# Minibinder variants against ribosomal RNA small subunit methyltransferase G

Target, ribosomal RNA small subunit methyltransferase G from Gammaproteobacteria: MTEQQAQRLAAGCEQLGLNLNSEQLQKIRRYLENLLKWNQAYNLTAIRDPDDMVIKHLLDSLSIVPHIKGQNILDVGTGPGLPGVPASICDEHRQWTLIDSNGKKTRFLVQMKAELKLDNVTVIKGRIESVPNSQRYDTITSRAFASLEDFVSVCLPLLQEGGELLAMKGQIPHEEIELLKDQQLNIHIEPLKVPYLHEERHLIVVQRAQTE

Starting minibinder, 94 residues: DSPERREIRRRLRELAAAFDPAFAAKLDKIYDPDLFDARVMDYLVNNPDFKAAFRAAGFTQATAFGDNDDGEEEYLAHMAYRLSDEELMRRLRR

Computed backbone of the complex, before any changes:
């Protein structure tokens, strides 16, 4: 990571209202450096330009941190740890579970957990459908691993009472939202301001409707 | 953890020892099999001569780590390009 890239990361975090200390910024820097190296060998992510990764991976991931609630967080289809690893470094007081079925990606996550000493991170190799319903989470995030309907169907049973599902989207998925309107859900859309990004980003917030 | 996975790690450890005894000594201190695999994967990234020895010994990513690469780039492309579920599944089947 160049000095200019590190300065952009720090400035972007400040624009997001995130007050990361130098240790947290260094961990995120090391995460990106490892992602670049492993990506050359193992094809972990399609974005290969480090400047684009700062914006479209790191700052994009961190943009959701102000919307996270509770203490137990699940990132579904986390891949190489997006949003889960940058968010967990920022959000070190919360417990983050990162799940993906791909063994190369989960080994990358295990390496990052060990190397960066991410004591608040648990890595699960597996399909989300195999997670026992006895596990409950306050917030469940996804960078659109599946359709919104599938994300809700699979993850709603894992959601703690009063919890929220956060689906990260570029464009507003109007048709997918319409398919959910009769399922006793509160759905609202939060526009995301990702620093230096000139593309649309939205967070689709899904909660169980209150009966009383 | 299968007997097959344990045998593969034993063979990776032997290759590591023949190539770099100091690295093999570091692997000997790792009891978690996923961390062991991750350390070998990290060493391959950082040491092109070891990557050449790994291939010469007949290993591939799939044989050594039991991974499937298909779908990762298409999965991230779905995230970036908003591919339909049908188009994503078509790319993953390749």
């Amino acid at each position: 990571m160049t000095e200019q890239q590190a300065q952009r990361l720090a400035a972007g975090c400040e624009q997001l209202g995130l007050n990361l200390n130098s240790e947290q910024l260094q961990k995120i820097r090391r995460y990106l450096e490892n992602l670049l190296k492993w990506n050359q060998a193992y094809n972990l992510t399609a974005i290969r330009d480090p400047d684009d990764m700062v914006i479209k991976h790191l700052l994009d991931s961190l943009s959701i941190v102000p919307h996270i609630k509770g203490q137990n967080i699940l990132d579904v289809g986390t891949g190489p740890g997006l949003p889960g690893v940058p968010a967990s470094i920022c959000d070190e007081h919360r417990q983050w579970t990162l799940i993906d079925s791909n063994g190369k990606k989960t080994r990358f996550l295990v390496q990052m957990k060990a190397e960066l000493k991410l004591d608040n991170v648990t890595v699960i190799k597996g399909r989300i459908e195999s997670v026992p319903n006895s596990q409950r989470y306050d917030t469940i995030t996804s960078r659109a691993f599946a359709s919104l309907e599938d994300f809700v169907s699979v993850c709603l049973p894992l959601l703690q009472e009063g919890g929220e599902l956060l689906a990260m989207k570029g464009q507003i998925p109007h048709e997918e939202i319409e398919l959910l309107k009769d399922q006793q859900l509160n759905i609202h859309i939060e526009p995301l301001k990702v620093p230096y990004l000139h593309e649309e980003r939205h967070l689709i917030v899904v909660q169980r409707a209150q009966t009383e | 953890d299968s007997p097959e996975r344990r045998e593969i790690r034993r063979r990776l450890r032997e290759l590591a020892a023949a190539f770099d005894p100091a690295f093999a000594a570091k692997l000997d201190k790792i009891y978690d099999p996923d961390l062991f695999d991750a350390r070998v994967m990290d060493y391959l990234v950082n040491n092109p001569d070891f990557k050449a020895a790994f291939r010469a010994a007949g290993f591939t990513q799939a044989t050594a780590f039991g991974d499937n690469d298909d779908g990762e780039e298409e999965y991230l492309a779905h995230m970036a390009y908003r591919l339909s579920d049908e188009e994503l599944m078509r790319r993953l089947r390749r």

The starting site centred on two helical stretches of the target, one carrying K37, W38 and Y42, the other K104, R107, V110 and Q111. Binder helix 3 lay against this aromatic and basic surface. Binder Q61 and F65 added contacts from helix 5, and D67 and D69 in the following loop formed salt bridges with target R107 and K104, respectively.

All structures were computed, and each substitution's effect was inferred from those predictions rather than measured. Every trial was compared with the parent sequence, the highest-ranked design up to that point.

## 1. M41W

M41W was expected to hurt badly and was not kept. Binder M41, in helix 3, had packed against target W38, Y42, K104 and R107, with a backbone hydrogen bond to Y42. The variant could not be placed reliably on the target. A flexible methionine probably fitted among these large side chains in a way that a rigid indole could not.

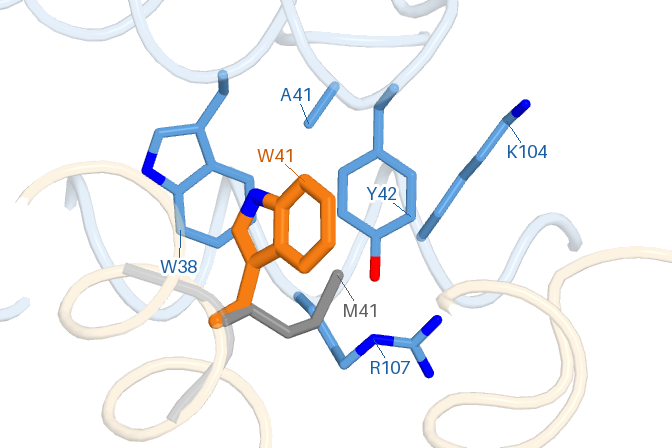
M41W beside target W38, Y42, K104 and R107, with the old side chain in gray, the new one in orange and target residues in blue. These views use one predicted model apiece and draw its polar contacts as dashes; the text counts only contacts that most of the models share.

## 2. A38W

The prediction for A38W was that it would hurt severely, so the parent sequence stood. Binder A38, also in helix 3, had rested against target R107 and Q111. Tryptophan left the binding geometry uncertain, suggesting too little room for a large ring where the helices met.

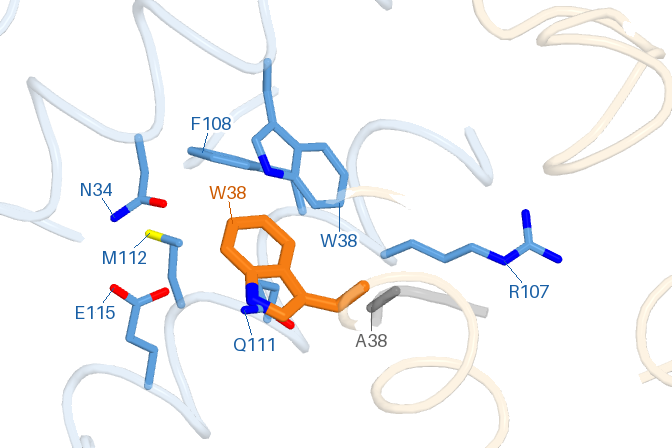
A38W laid onto the parent's pose, with target W38, R107, F108 and Q111.

## 3. V45D

V45D was rejected because it was expected to hurt greatly. From helix 3, binder V45 had covered target K37, W38 and Y42. No dependable complex emerged with aspartate. Although K37 offered a possible charge partner, burying a carboxylate against two aromatic rings probably cost more than that pairing could repay.

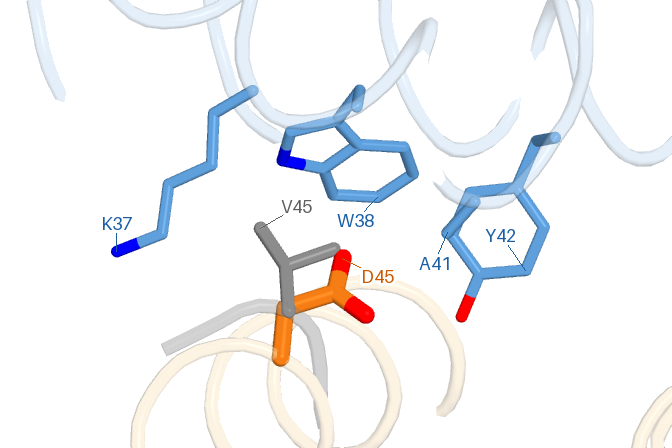
V45D with target K37, W38, A41 and Y42.

## 4. A38I

A38I was expected to hurt by a wide margin and was discarded. The alanine's close fit against target R107 and Q111 gave way to an uncertain arrangement. Together with A38W, this suggested a size limit that even an ordinary branched hydrophobic residue exceeded.

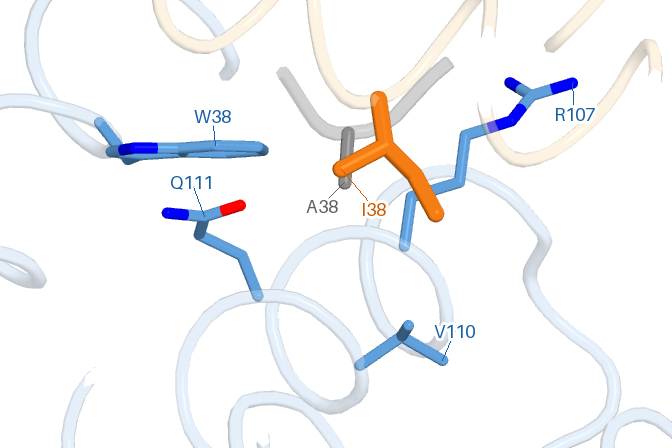
A38I with target W38, R107, V110 and Q111.

## 5. L76F

L76F was expected to make little difference and was not carried forward. Binder L76, in helix 6, had no persistent target contact, and phenylalanine only grazed target K105. The binder shifted, bringing its Y81 against target I47 and H57, but the added packing brought no clear advantage.

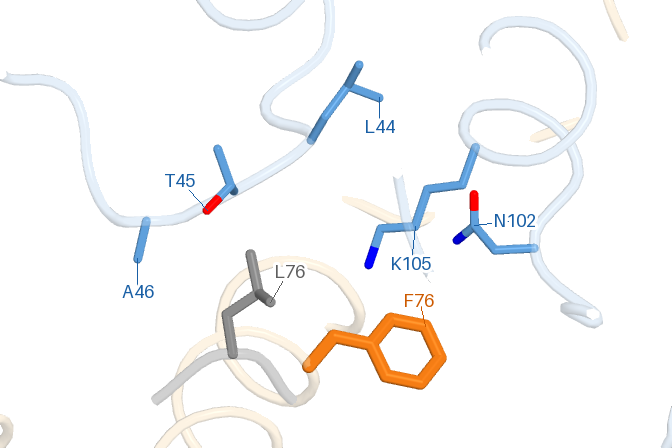
L76F with target L44, T45, A46, N102 and K105.

## 6. D42G

Expected to hurt sharply, D42G was set aside. Binder D42 had hydrogen-bonded to target W38 and packed against both W38 and Q111. The glycine variant had no trustworthy placement. Removing the side chain took away those interactions, and glycine's flexibility may also have loosened helix 3.

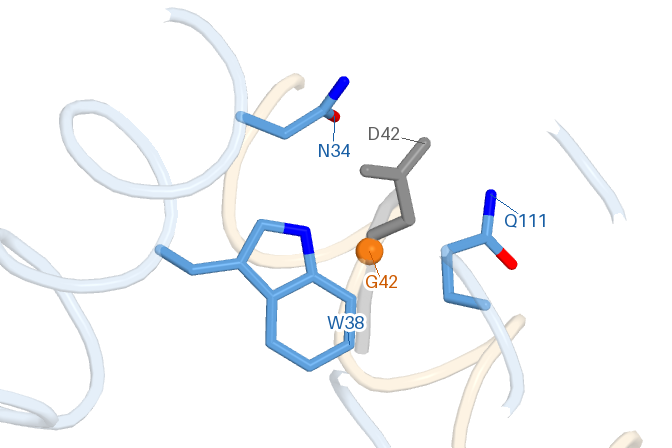
D42G with target N34, W38 and Q111.

## 7. D85N

D85N was expected neither to help nor to hurt, leaving the parent sequence in place. Neither side chain at this helix 7 position engaged the target consistently. The pose moved and binder D69 lost its salt bridge to target K104, hinting that this pair was dispensable.

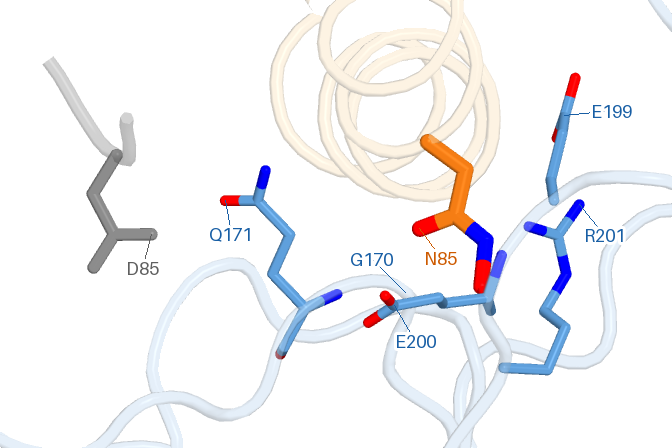
D85N with target G170, E199 and R201, the old binder laid onto the new pose.

## 8. E72I

E72I was expected to hurt heavily and was dropped. Binder E72, in helix 6, had only brushed target N43, yet isoleucine left the complex poorly defined. So marginal a contact did not explain the size of the effect.

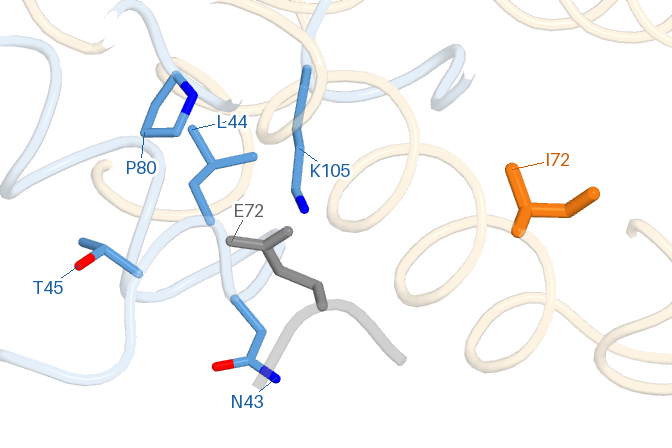
E72I laid onto the parent's pose, with target N43, L44, T45 and K105.

## 9. R5E

No appreciable change was expected from R5E, and it was not retained. Binder R5, in helix 1, had placed its positive charge near target R107. Glutamate removed that pairing but found no lasting partner. Any repulsion between the arginines had probably been minor.

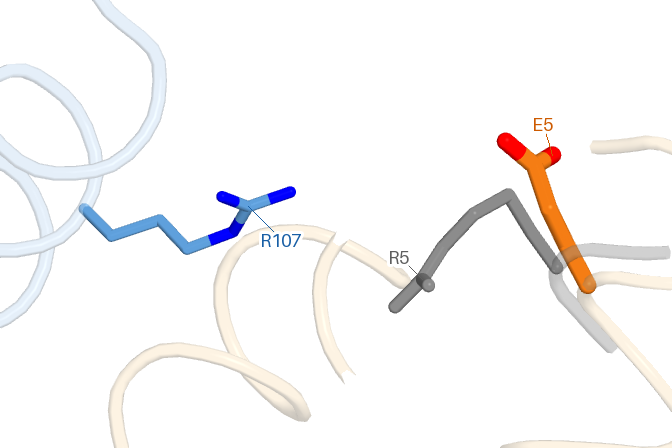
R5E with target R107.

## 10. R55K

R55K was expected to help and entered the parent sequence. Neither arginine nor lysine at this helix 4 position maintained contact with the target, and the charge stayed the same. The contacts offered no explanation for the gain.

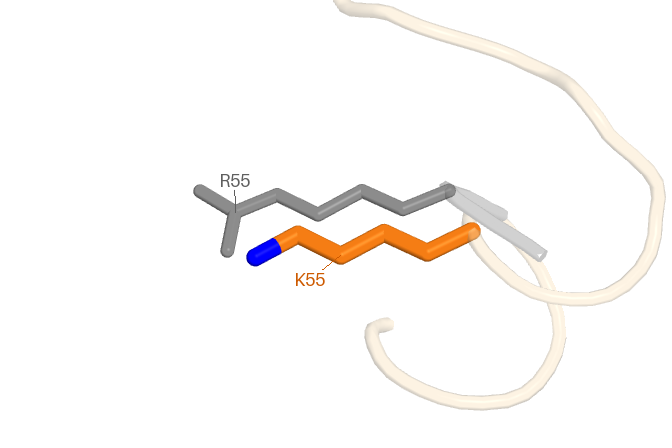
R55K, with no target residue near enough to be drawn.

## 11. D34Y

On the R55K background, D34Y was expected to hurt, so D34 stayed. This helix 3 aspartate had lightly touched target R107 and V110. Tyrosine packed against target R107 and K125, and the binder moved. Accommodating the ring may have disturbed the fit of the rest of the helix.

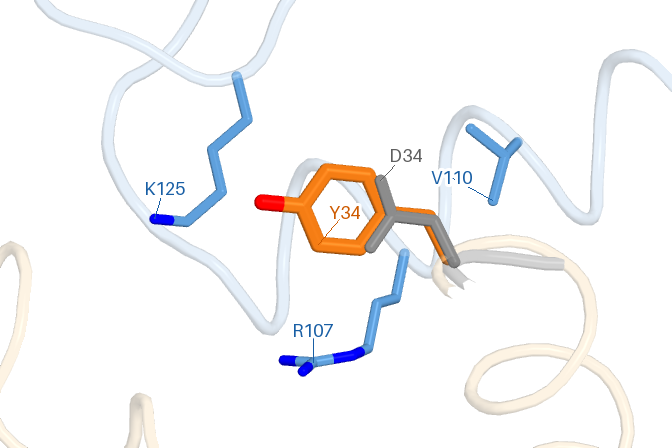
D34Y with target R107, V110 and K125.

## 12. R82E

R82E was expected to help, making R55K/R82E the parent sequence. Binder R82, in helix 6, had lacked a stable target partner. Glutamate formed a salt bridge with target R143, hydrogen-bonded to T45 and the backbone of A46, and packed against I47 and H57. With its positive charge and hydrogen-bond donors, this patch appeared much better suited to a carboxylate than to another arginine.

The pose also shifted. Binder D70 gained a salt bridge to target K105 while approaching the similarly charged target D100. Binder A77 met target A146, and binder D37 stopped packing against target R107.

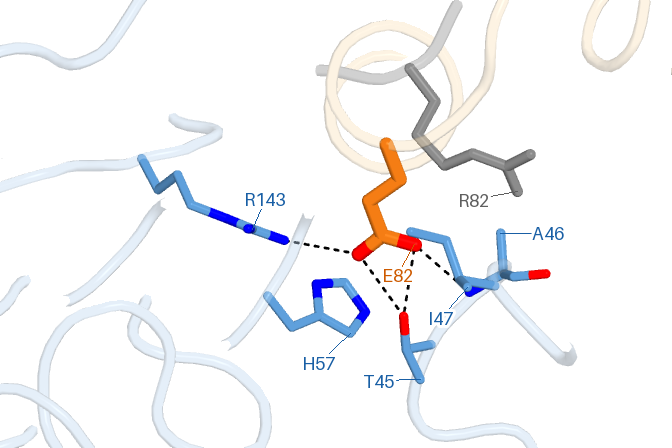
R82E with target T45, A46, I47, H57 and R143, the old binder laid onto the new pose.

## 13. D49G

The expected effect of D49G was neutral, and the parent sequence was unchanged. Position 49, in binder helix 4, made no sustained target contact with either residue. Binder D37 regained its packing against target R107, without evident benefit.

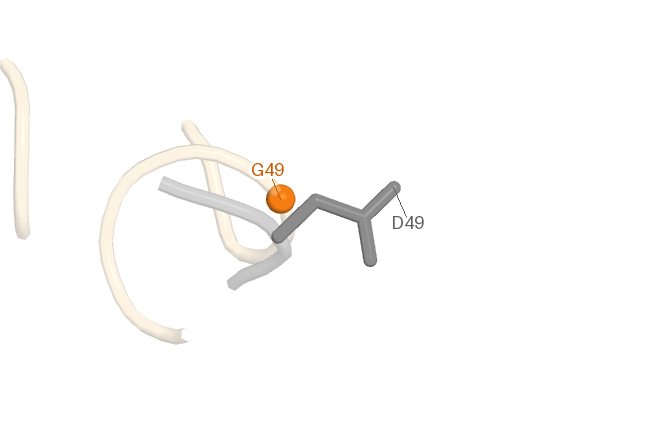
D49G, with no target residue within drawing range.

## 14. I8A

Because it was expected to help, I8A was adopted, giving I8A/R55K/R82E. Neither residue at this helix 1 position held a contact with the target. Elsewhere, binder D37 exchanged its salt bridge with target R107 for packing, binder F65 lost its backbone hydrogen bond to R107, and binder A77 eased away from target A146. These changes did not readily explain the gain, which may have arisen within the binder's own fold.

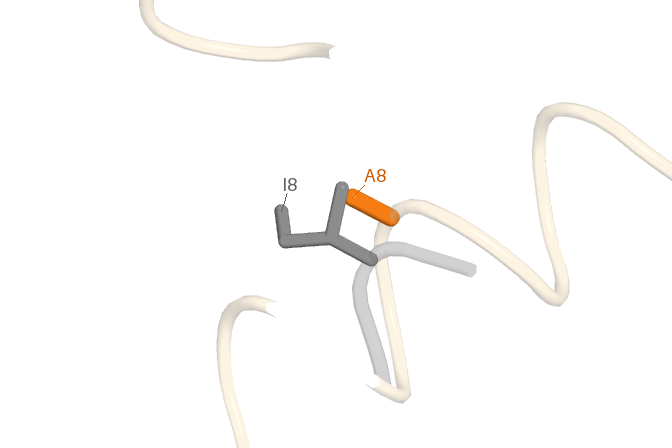
I8A, with no target residue close enough to show.

## 15. D49G

With I8A present, D49G was again expected to have little effect and was left out. Position 49 still had no regular target partner before or after the substitution. Binder E82 lost its packing against target T45, which appeared tolerable.

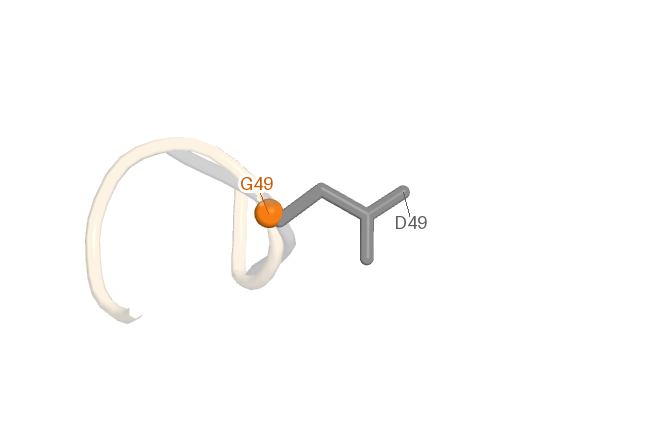
D49G, with no target residue near enough to appear.

## 16. A77V

A77V was expected to leave binding about the same and was not adopted. Binder A77, in helix 6, had only skimmed target A144 and A146, whereas valine packed against both. There seemed to be room for the larger side chain, but little reward for filling it.

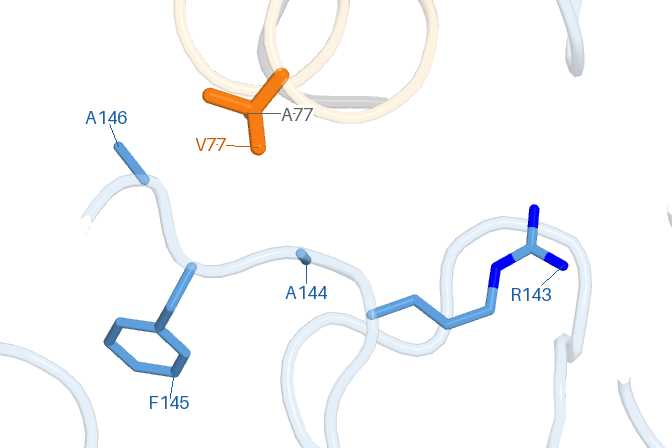
A77V with target R143, A144, F145 and A146.

## Final design and what the predictions favored

The best design was I8A/R55K/R82E, which ranked far above the start and had a confidently predicted interface.

Final sequence: DSPERREARRRLRELAAAFDPAFAAKLDKIYDPDLFDARVMDYLVNNPDFKAAFKAAGFTQATAFGDNDDGEEEYLAHMAYELSDEELMRRLRR

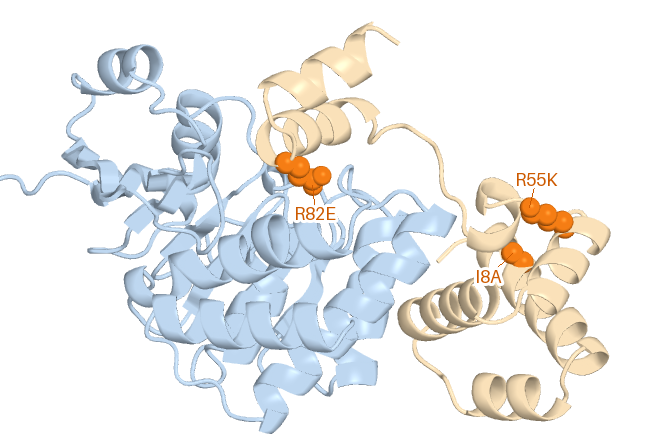
The final complex, with the target in pale blue, the binder in pale orange and the I8A/R55K/R82E side chains as orange spheres.

The predictions favored a closely fitted binder helix 3 against target W38, Y42, R107 and Q111. That meant a small residue at binder position 38, a flexible hydrophobic one at 41, a hydrogen-bond acceptor for target W38 at 42, and a compact nonpolar one at 45.

They also favored a second anchor on helix 6, with glutamate at binder position 82 facing target T45, A46 and R143. In the final model, neighboring binder Y81 hydrogen-bonded to target D60 and R201, although it was never varied. Away from the interface, alanine at 8 and lysine at 55 were preferred for reasons the contacts did not reveal.

The changes to avoid in the binder were added bulk at 38, tryptophan at 41, glycine at 42, aspartate at 45, isoleucine at 72 and, less severely, tyrosine at 34. Extra hydrophobic bulk at 76 or 77 was tolerated but brought no predicted gain.